# Fitting a minibinder to a Methylovulum protein

The starting design is a 65-residue, three-helix minibinder, modelled with its second helix lying across strands of the target. The target is a PEP-CTERM sorting domain-containing protein from Methylovulum, possibly just one domain of it.

Target sequence: MIKLSRQKLSLLAVAAAISAFSFTAQAHELRFLSNGYIIGVGSHVEPVIHGQTNGNDFYAAHETVIGDINSSVFLDVSAGDTIELITVPVKLSTEDYNAPITQIFPALTAYSQTTIDDAPGLTASFTFPTAGTYGYIVFGEIKKVGYPTLFFGEKFVCGAGSRDTVYGTSFECAQ

Starting design: MKKLSKKELKKIKKFLKEVYDAKKKLKKNGFSDKQIRIIIEAFIRNFVEENGFEEEYFPILVELV

Predicted structure:
């Protein structure tokens, strides 16, 4: 089994895709998952301003279909594909964000639950209640016809207002 | 599938306890059974990957929770 070699090759392919994605998408963070899945998460409106309605954009792709990641229609509801997301905005300074993903549950009780997004590239609507630097904790189920079902739980920095949740403080995400 | 060491079994037992505790907290906070299943299966995937367990352990752990 060449799991380690495949992982290194996937990381190289992902690094190239991140570079291309960075030129065409604003402040969306790519995350490279098992089985060749790639997800991207970002705030729908940037800069992020607390008290204003915003959302969490979500993209999904697969390494076998990455040609133009910004125009990918990897998930197609009319073909029977589904996605279910649980997106939890969380301040980066909290123990909740910094704990291992498997230990976050006690702390999730302290945050607003977001709606599940069931469409590719669709935004779950929410409002950041206070100033601060936020991340997203995203749990998801992706069902793509012809692919194994993916369950994931991932932390994102560049997707949740890491640029400007404190009134004009922003930085480019290196991811 | 590799035979698990005593240390690895201890990790799994601790993890399963954390999962049971998490399911109770999620239910108390109004998460649906489907949402809880998604979160828990994500936890198991991350646990398997983070600890270098073989992929064959994923469905086994899913059955135990």
């Amino acid at each position: 089994m060449i799991k380690l070699s495949r992982q290194k090759l996937s990381l190289l392919a992902v690094a190239a895709a991140i570079s291309a994605f960075s030129f065409t998408a604003q402040a969306h963070e790519l995350r490279f998952l098992s089985n060749g899945y790639i997800i991207g998460v970002g705030s729908h409106v940037e800069p992020v301003i607390h008290g204003q309605t915003n959302g969490n954009d979500f993209y999904a792709a697969h390494e076998t279909v990455i040609g133009d990641i910004n125009s990918s229609v990897f998930l197609d509801v009319s073909a029977g594909d589904t996605i279910e997301l649980i997106t939890v905005p969380v301040k980066l300074s909290t123990e909740d964000y910094n704990a291992p993903i498997t230990q976050i549950f006690p702390a999730l009780t302290a945050y607003s639950q977001t709606t599940i997004d069931d469409a590719p590239g669709l935004t779950a609507s929410f409002t950041f209640p206070t100033a601060g630097t936020y991340g997203y904790i995203v749990f998801g189920e992706i069902k793509k016809v012809g692919y194994p079902t993916l369950f994931f739980g991932e932390k994102f920095v560049c997707g949740a207002g890491s640029r400007d949740t404190v009134y004009g403080t922003s930085f480019e995400c290196a991811q | 599938m590799k035979k698990l060491s005593k240390k690895e079994l201890k990790k799994i037992k601790k993890f399963l306890k954390e999962v049971y505790d998490a399911k109770k907290k999620l239910k108390k906070n109004g998460f649906s059974d489907k949402q809880i299943r998604i979160i828990i299966e994500a936890f198991i995937r991350n646990f398997v990957e983070e600890n270098g367990f073989e992929e064959e352990y994923f469905p086994i752990l899913v059955e135990l929770v």

The binder's second helix covers the target's hydrophobic Ile86, Phe139, Phe151 and Phe152 and forms salt bridges with its Glu84 and Glu141. The first helix leans on target Phe105.

All structures and effects here come from comparing computed models, not from measurement. Each design edits the binder and is judged against the working design, the best so far.

## Design 1

Q: What comes of valine in place of Leu26, leucine in place of Phe31 and threonine in place of Ile38?

A: Predicted binding is reduced, and no reliable pose emerges. The original residues touch target Phe105, Gln113 and the patch around Ile86, respectively. Each replacement is smaller, so lost packing is a plausible cause.

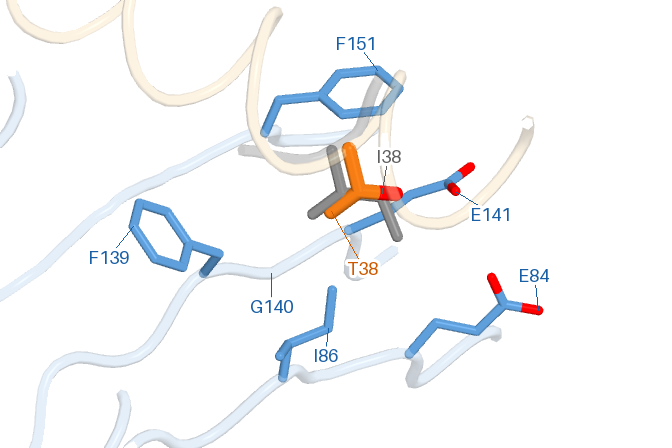
Threonine in place of Ile38 near target Ile86 and Phe139, with the old side chain gray, the new orange and target residues blue. Here and below, any dashes link polar atoms that lie close in one sampled model; the text follows the consensus of the predictions, so the two can differ.

## Design 2

Q: How does helix 2 take glutamate in place of Ile39, proline in place of Glu41 and tyrosine in place of Arg45?

A: Predicted binding falls sharply, leaving the pose uncertain. Glutamate could bury a charge against target Ile86 and Phe139, while proline could distort the helix beside target Phe151. Arg45 has little contact to lose.

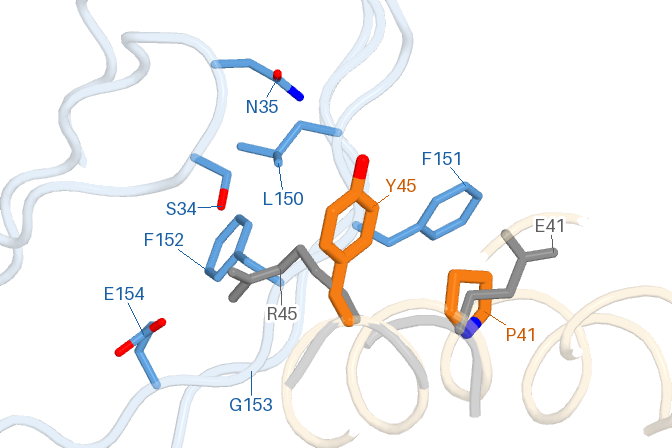
Tyrosine in place of Arg45 and proline in place of Glu41, overlaid on the earlier pose near target Leu150 and Phe151.

## Design 3

Q: What about glutamine in place of Phe31, asparagine in place of Gln35 and histidine in place of Arg45?

A: The combination is predicted to diminish binding, with no dependable pose. Phe31 rests on target Gln113 and Gln35 on target Ile86; losing a ring and shortening a side chain may loosen both contacts.

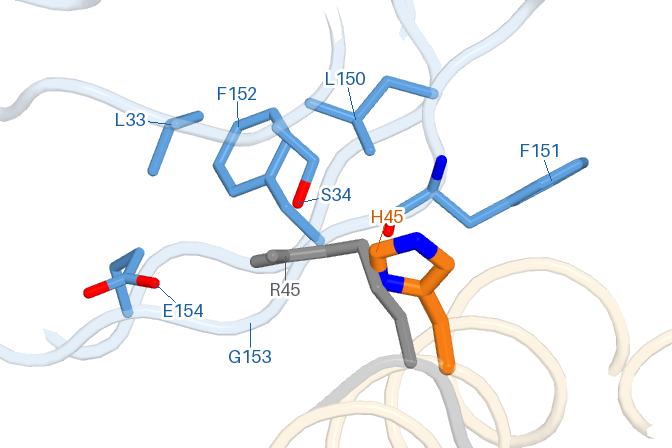
Histidine in place of Arg45 near target Ser34 and Phe151.

## Design 4

Q: What does phenylalanine in place of Ala42 do in helix 2?

A: Predicted binding is reduced, and the placement becomes doubtful. Alanine's methyl group already reaches target Phe152, suggesting too little room for a ring.

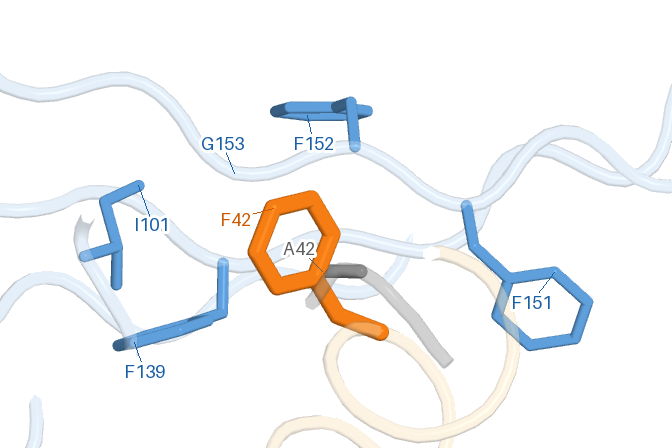
Phenylalanine in place of Ala42 near target Phe139 and Phe152.

## Design 5

Q: What follows from glutamine in place of both Glu54 and Glu55, where helix 3 begins?

A: Predicted binding is essentially unchanged. Neither position touches the target consistently, before or after, which probably makes their charges dispensable.

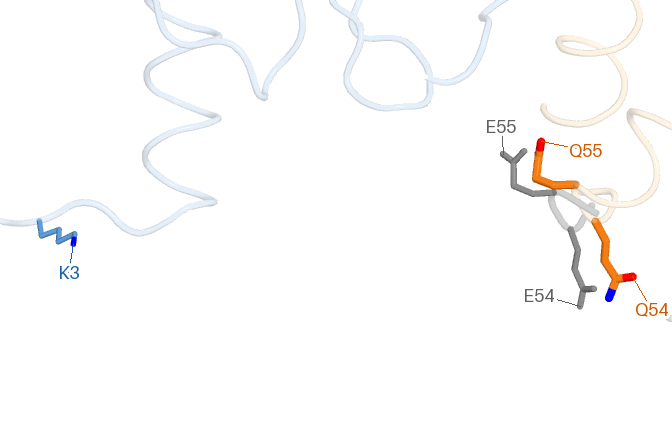
Glutamine in place of Glu54 and Glu55, with target Lys3.

## Design 6

Q: How do valine in place of Ala22 and methionine in place of Phe43 fare?

A: Predicted binding holds level. Valine keeps alanine's contact with target Phe105. Methionine only grazes target Thr102 and Phe139, whereas phenylalanine fits against target Ile101, Phe105 and Phe139. The edits could be offsetting each other.

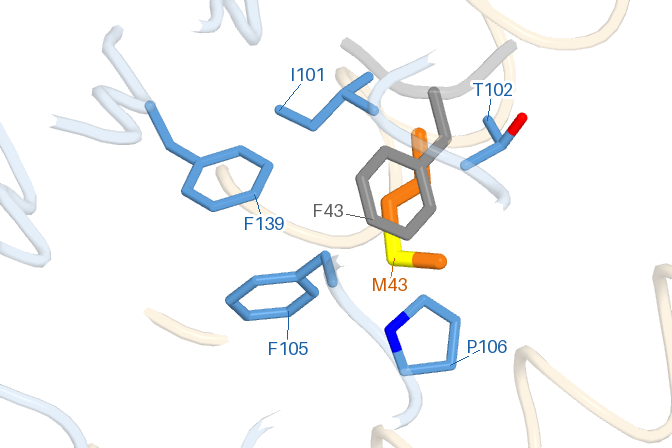
Methionine in place of Phe43 near target Thr102, Phe105 and Phe139.

## Design 7

Q: What happens with arginine in place of Lys34, leucine in place of Phe43 and alanine in place of Val62?

A: Together they are predicted to boost binding and are carried forward. Arginine's broad charged tip keeps the salt bridge to target Glu84 and adds one to Glu141. Leucine retains target Phe105 and Phe139, trading Ile101 for Thr102. Position 62 stays off the interface. No single edit can be credited.

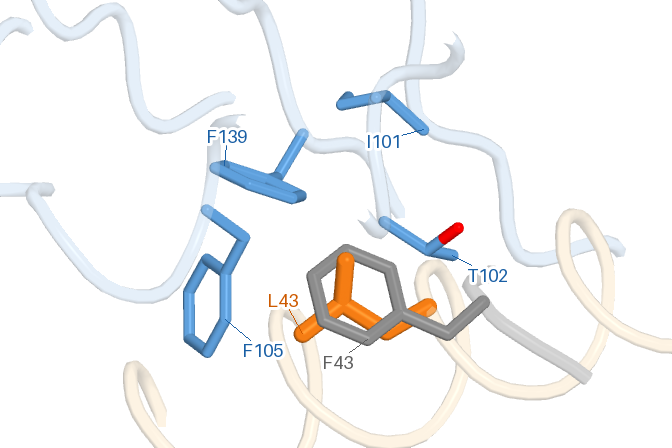
Leucine in place of Phe43 near target Thr102, Phe105 and Phe139.

## Design 8

Q: What is the effect of histidine in place of Lys25 in helix 1?

A: Predicted binding is about the same, and the edit is not kept. Lysine merely brushes target Pro106, and histidine finds no lasting partner. Elsewhere, binder Arg34 loses its packing against target Glu84, and binder Arg45 a hydrogen bond to target Phe151's backbone.

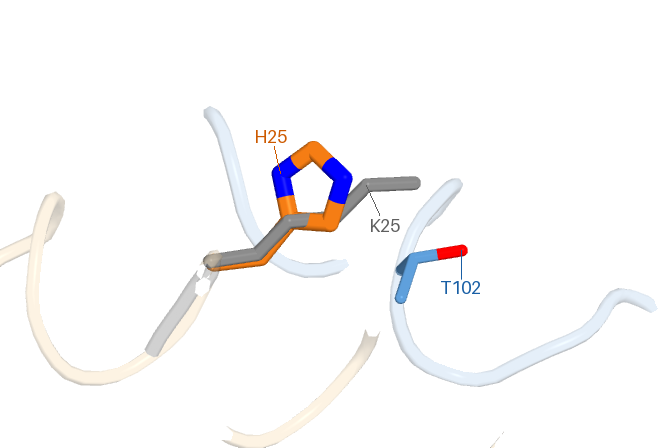
Histidine in place of Lys25 with target Thr102, the old binder overlaid on the new pose.

## Design 9

Q: What about isoleucine in place of Leu26, alanine in place of Arg34 and threonine in place of Leu43?

A: Predicted binding is greatly reduced, with no credible pose. Alanine cannot form arginine's salt bridges, and threonine offers less hydrophobic surface to target Phe105 and Phe139. Isoleucine may also fit target Phe105 differently.

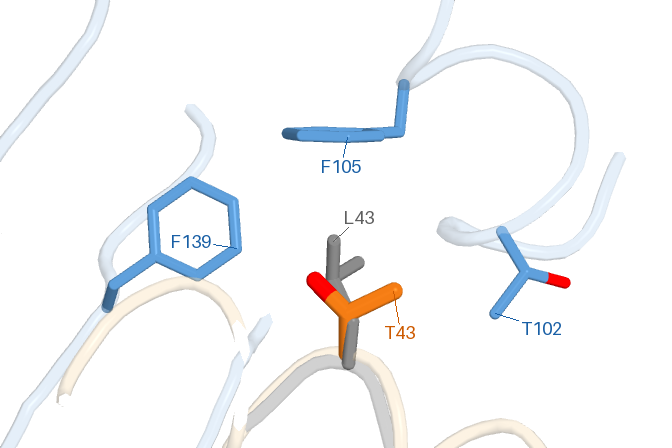
Threonine in place of Leu43, overlaid on the earlier pose near target Phe105 and Phe139.

## Design 10

Q: How does helix 2 respond to arginine in place of Glu41 and aspartate in place of Glu49?

A: Predicted binding improves, and both edits join the working design. Arginine lies against target Phe151, as glutamate did, and its flat, positive tip may suit the ring better. Aspartate just reaches target Ser34. Binder Phe15, Ala42 and Arg45 gain contacts while Ile38 and Arg45 lose others, so the benefit may be distributed.

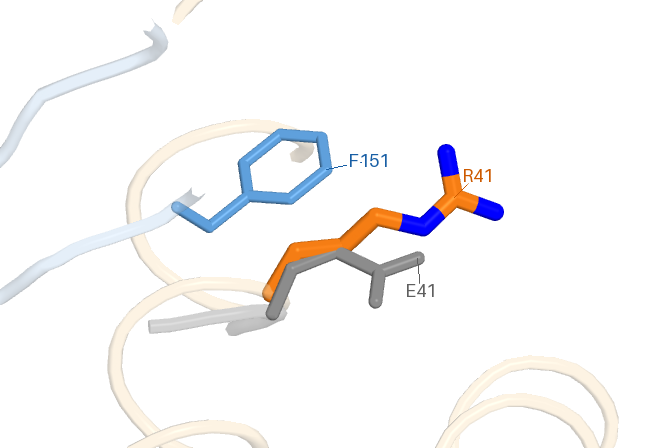
Arginine in place of Glu41 beside target Phe151.

## Design 11

Q: What does serine in place of Ala42 bring?

A: Predicted binding is unchanged, so alanine stays. Serine preserves the contacts with target Phe139 and Phe152 and hydrogen-bonds to the latter's backbone. That bond may only repay the cost of taking a hydroxyl out of water.

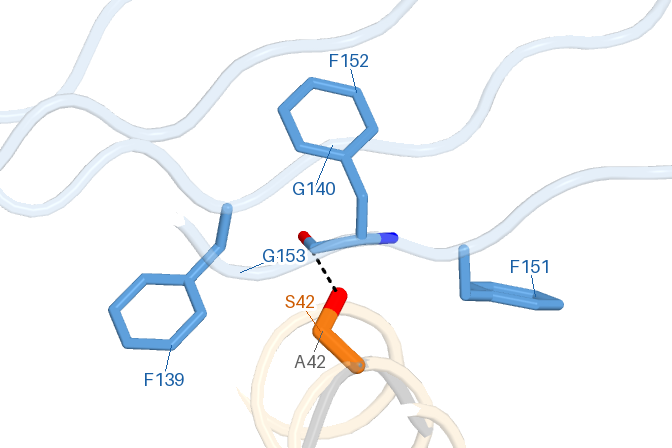
Serine in place of Ala42 near target Phe139 and Phe152.

## Design 12

Q: What comes of valine in place of Ala42, glutamate in place of Asp49 and lysine in place of Glu50?

A: These are predicted to diminish binding severely, and the pose is unresolved. Branched valine may crowd target Phe139 and Phe152. The charge reversal at Glu50, which touches target Pro100, or the longer side chain at 49 could also contribute.

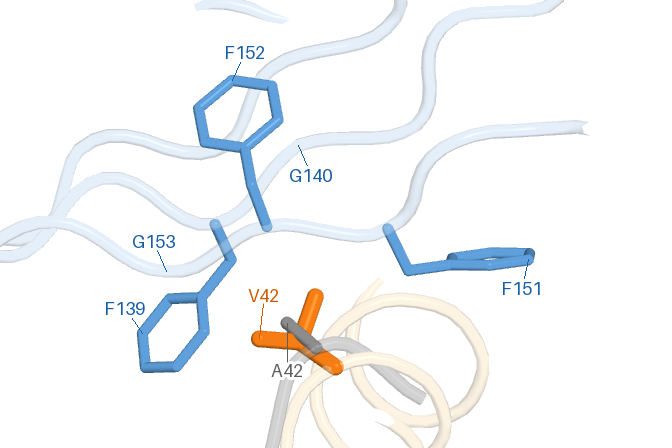
Valine in place of Ala42 near target Phe139 and Phe152.

## Design 13

Q: How do aspartate in place of Arg34, asparagine in place of Gln35 and glutamate in place of Ile39 fare?

A: Predicted binding drops steeply, without a trustworthy pose. Aspartate would probably repel target Glu84, asparagine may miss glutamine's hydrogen bond to target Thr114, and glutamate again brings charge to a hydrophobic patch.

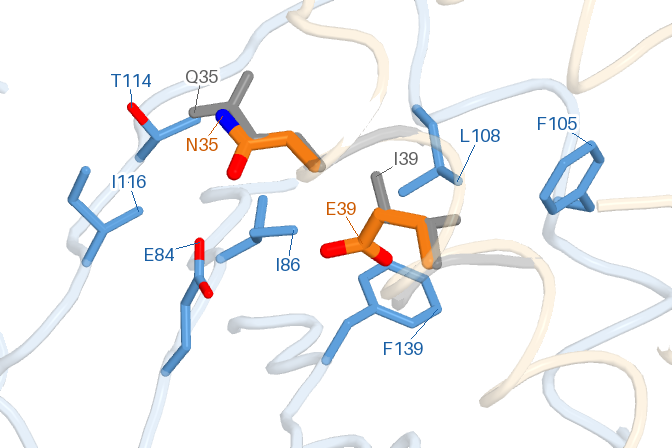
Glutamate in place of Ile39 and asparagine in place of Gln35, overlaid on the earlier pose near target Ile86, Thr114 and Phe139.

## Design 14

Q: What happens with phenylalanine in place of Ile38 in helix 2?

A: This edit alone greatly reduces predicted binding, and no convincing pose remains. Isoleucine nestles among target Glu84, Ile86, Gly140 and Glu141. Both side chains are hydrophobic, so shape seems to decide the fit.

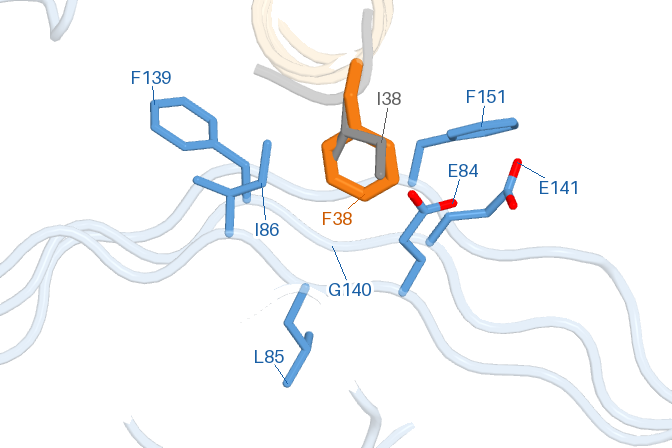
Phenylalanine in place of Ile38 near target Ile86, Gly140 and Glu141.

## Design 15

Q: What about tyrosine in place of Ile39 and leucine in place of Phe58?

A: Predicted binding is much weaker and the pose unclear. Tyrosine may overfill isoleucine's space against target Ile86 and Phe139, while leucine removes the ring that helix 3 offers target Phe151.

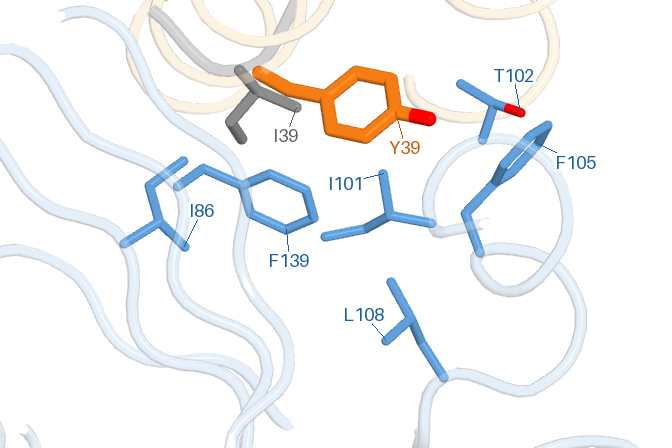
Tyrosine in place of Ile39 near target Ile86 and Phe139.

## Design 16

Q: What does valine in place of Ala22 do on its own?

A: It is predicted to boost binding and is kept. Valine holds target Phe105 and also reaches Pro106, apparently filling space that alanine leaves open, although binder Phe15 loses touch with target Thr102.

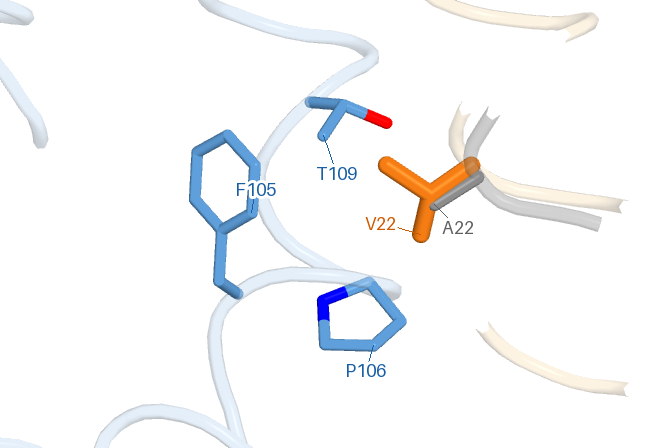
Valine in place of Ala22 near target Phe105 and Pro106.

## Design 17

Q: What follows from glutamine in place of Phe31, histidine in place of Arg34 and tryptophan in place of Arg37?

A: Predicted binding is reduced. The pose shifts, and glutamine loses phenylalanine's contact with target Ile86. The salt bridges to target Glu84 and Glu141 give way to a histidine hydrogen bond with Glu84 and tryptophan packing against target Phe151, seemingly a poor exchange.

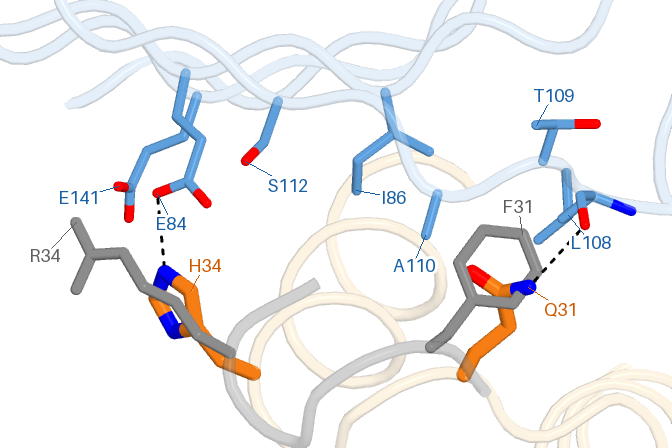
Glutamine in place of Phe31 and histidine in place of Arg34 near target Glu84, Ile86 and Glu141.

## Design 18

Q: How does histidine in place of Lys25 fare in the current working design?

A: This time predicted binding is improved, and the edit is kept. Lysine skims target Pro106 and Thr109, whereas histidine's ring settles against target Phe105 and Pro106. Binder Glu18 replaces Glu50 in hydrogen-bonding to target Thr102, and binder Asn29 and Ile38 gain contacts. Edits adopted since design 8, perhaps neighbouring Val22, may explain the difference.

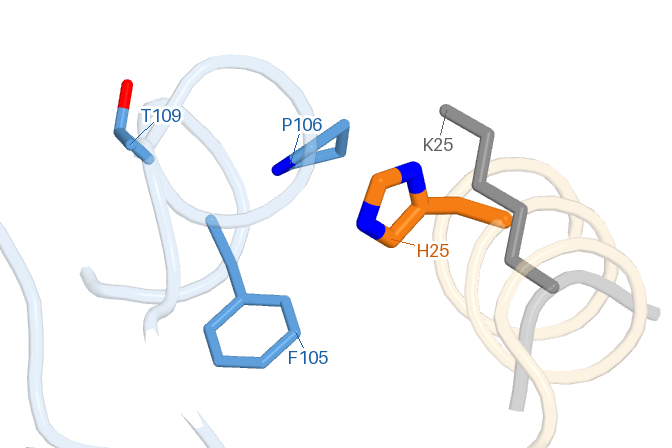
Histidine in place of Lys25 near target Phe105 and Pro106.

## Design 19

Q: What comes of lysine in place of Phe15 and tryptophan in place of Ile39?

A: Predicted binding is heavily reduced, with no settled pose. Lysine removes the ring touching target Thr102, and tryptophan is probably too bulky beside target Ile86 and Phe139.

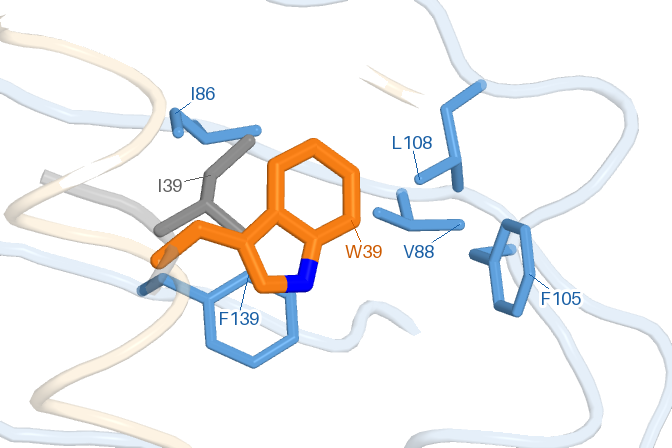
Tryptophan in place of Ile39 near target Ile86 and Phe139.

## What this target wants

Design 18 is the best overall, with a confidently modelled interface and predicted binding far above the start. It carries Val22, His25, Arg34, Arg41, Leu43, Asp49 and Ala62.

Final design: MKKLSKKELKKIKKFLKEVYDVKKHLKKNGFSDRQIRIIIRALIRNFVDENGFEEEYFPILAELV

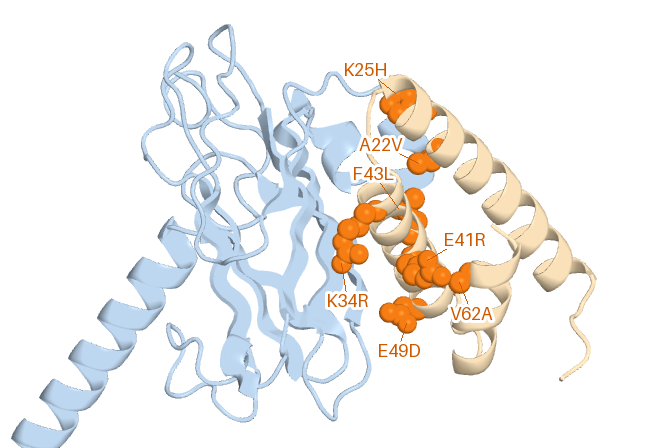
The final complex, with the target pale blue, the binder pale orange and side chains that differ from the start as orange spheres.

The predictions favor a closely fitted hydrophobic core on binder helix 2: Ile38 and Ile39 against target Ile86 and Phe139, a small residue at 42 against target Phe152, and leucine at 43 near target Ile101 and Thr102. Around it, they favor positive charges at binder positions 34 and 37 for target Glu84 and Glu141, and binder Arg41, Arg45 and Phe58 against target Phe151. On helix 1, Val22, His25 and Leu26 cover the target's Phe105–Pro106 patch, with binder Phe31 in the following loop meeting target Val88 and Gln113.

The clearest thing to avoid is phenylalanine at binder position 38 or 42. The predictions also disfavor charge or large rings at 39, proline within helix 2, and loss of the salt bridges or Phe31, though those edits are only tested in combination.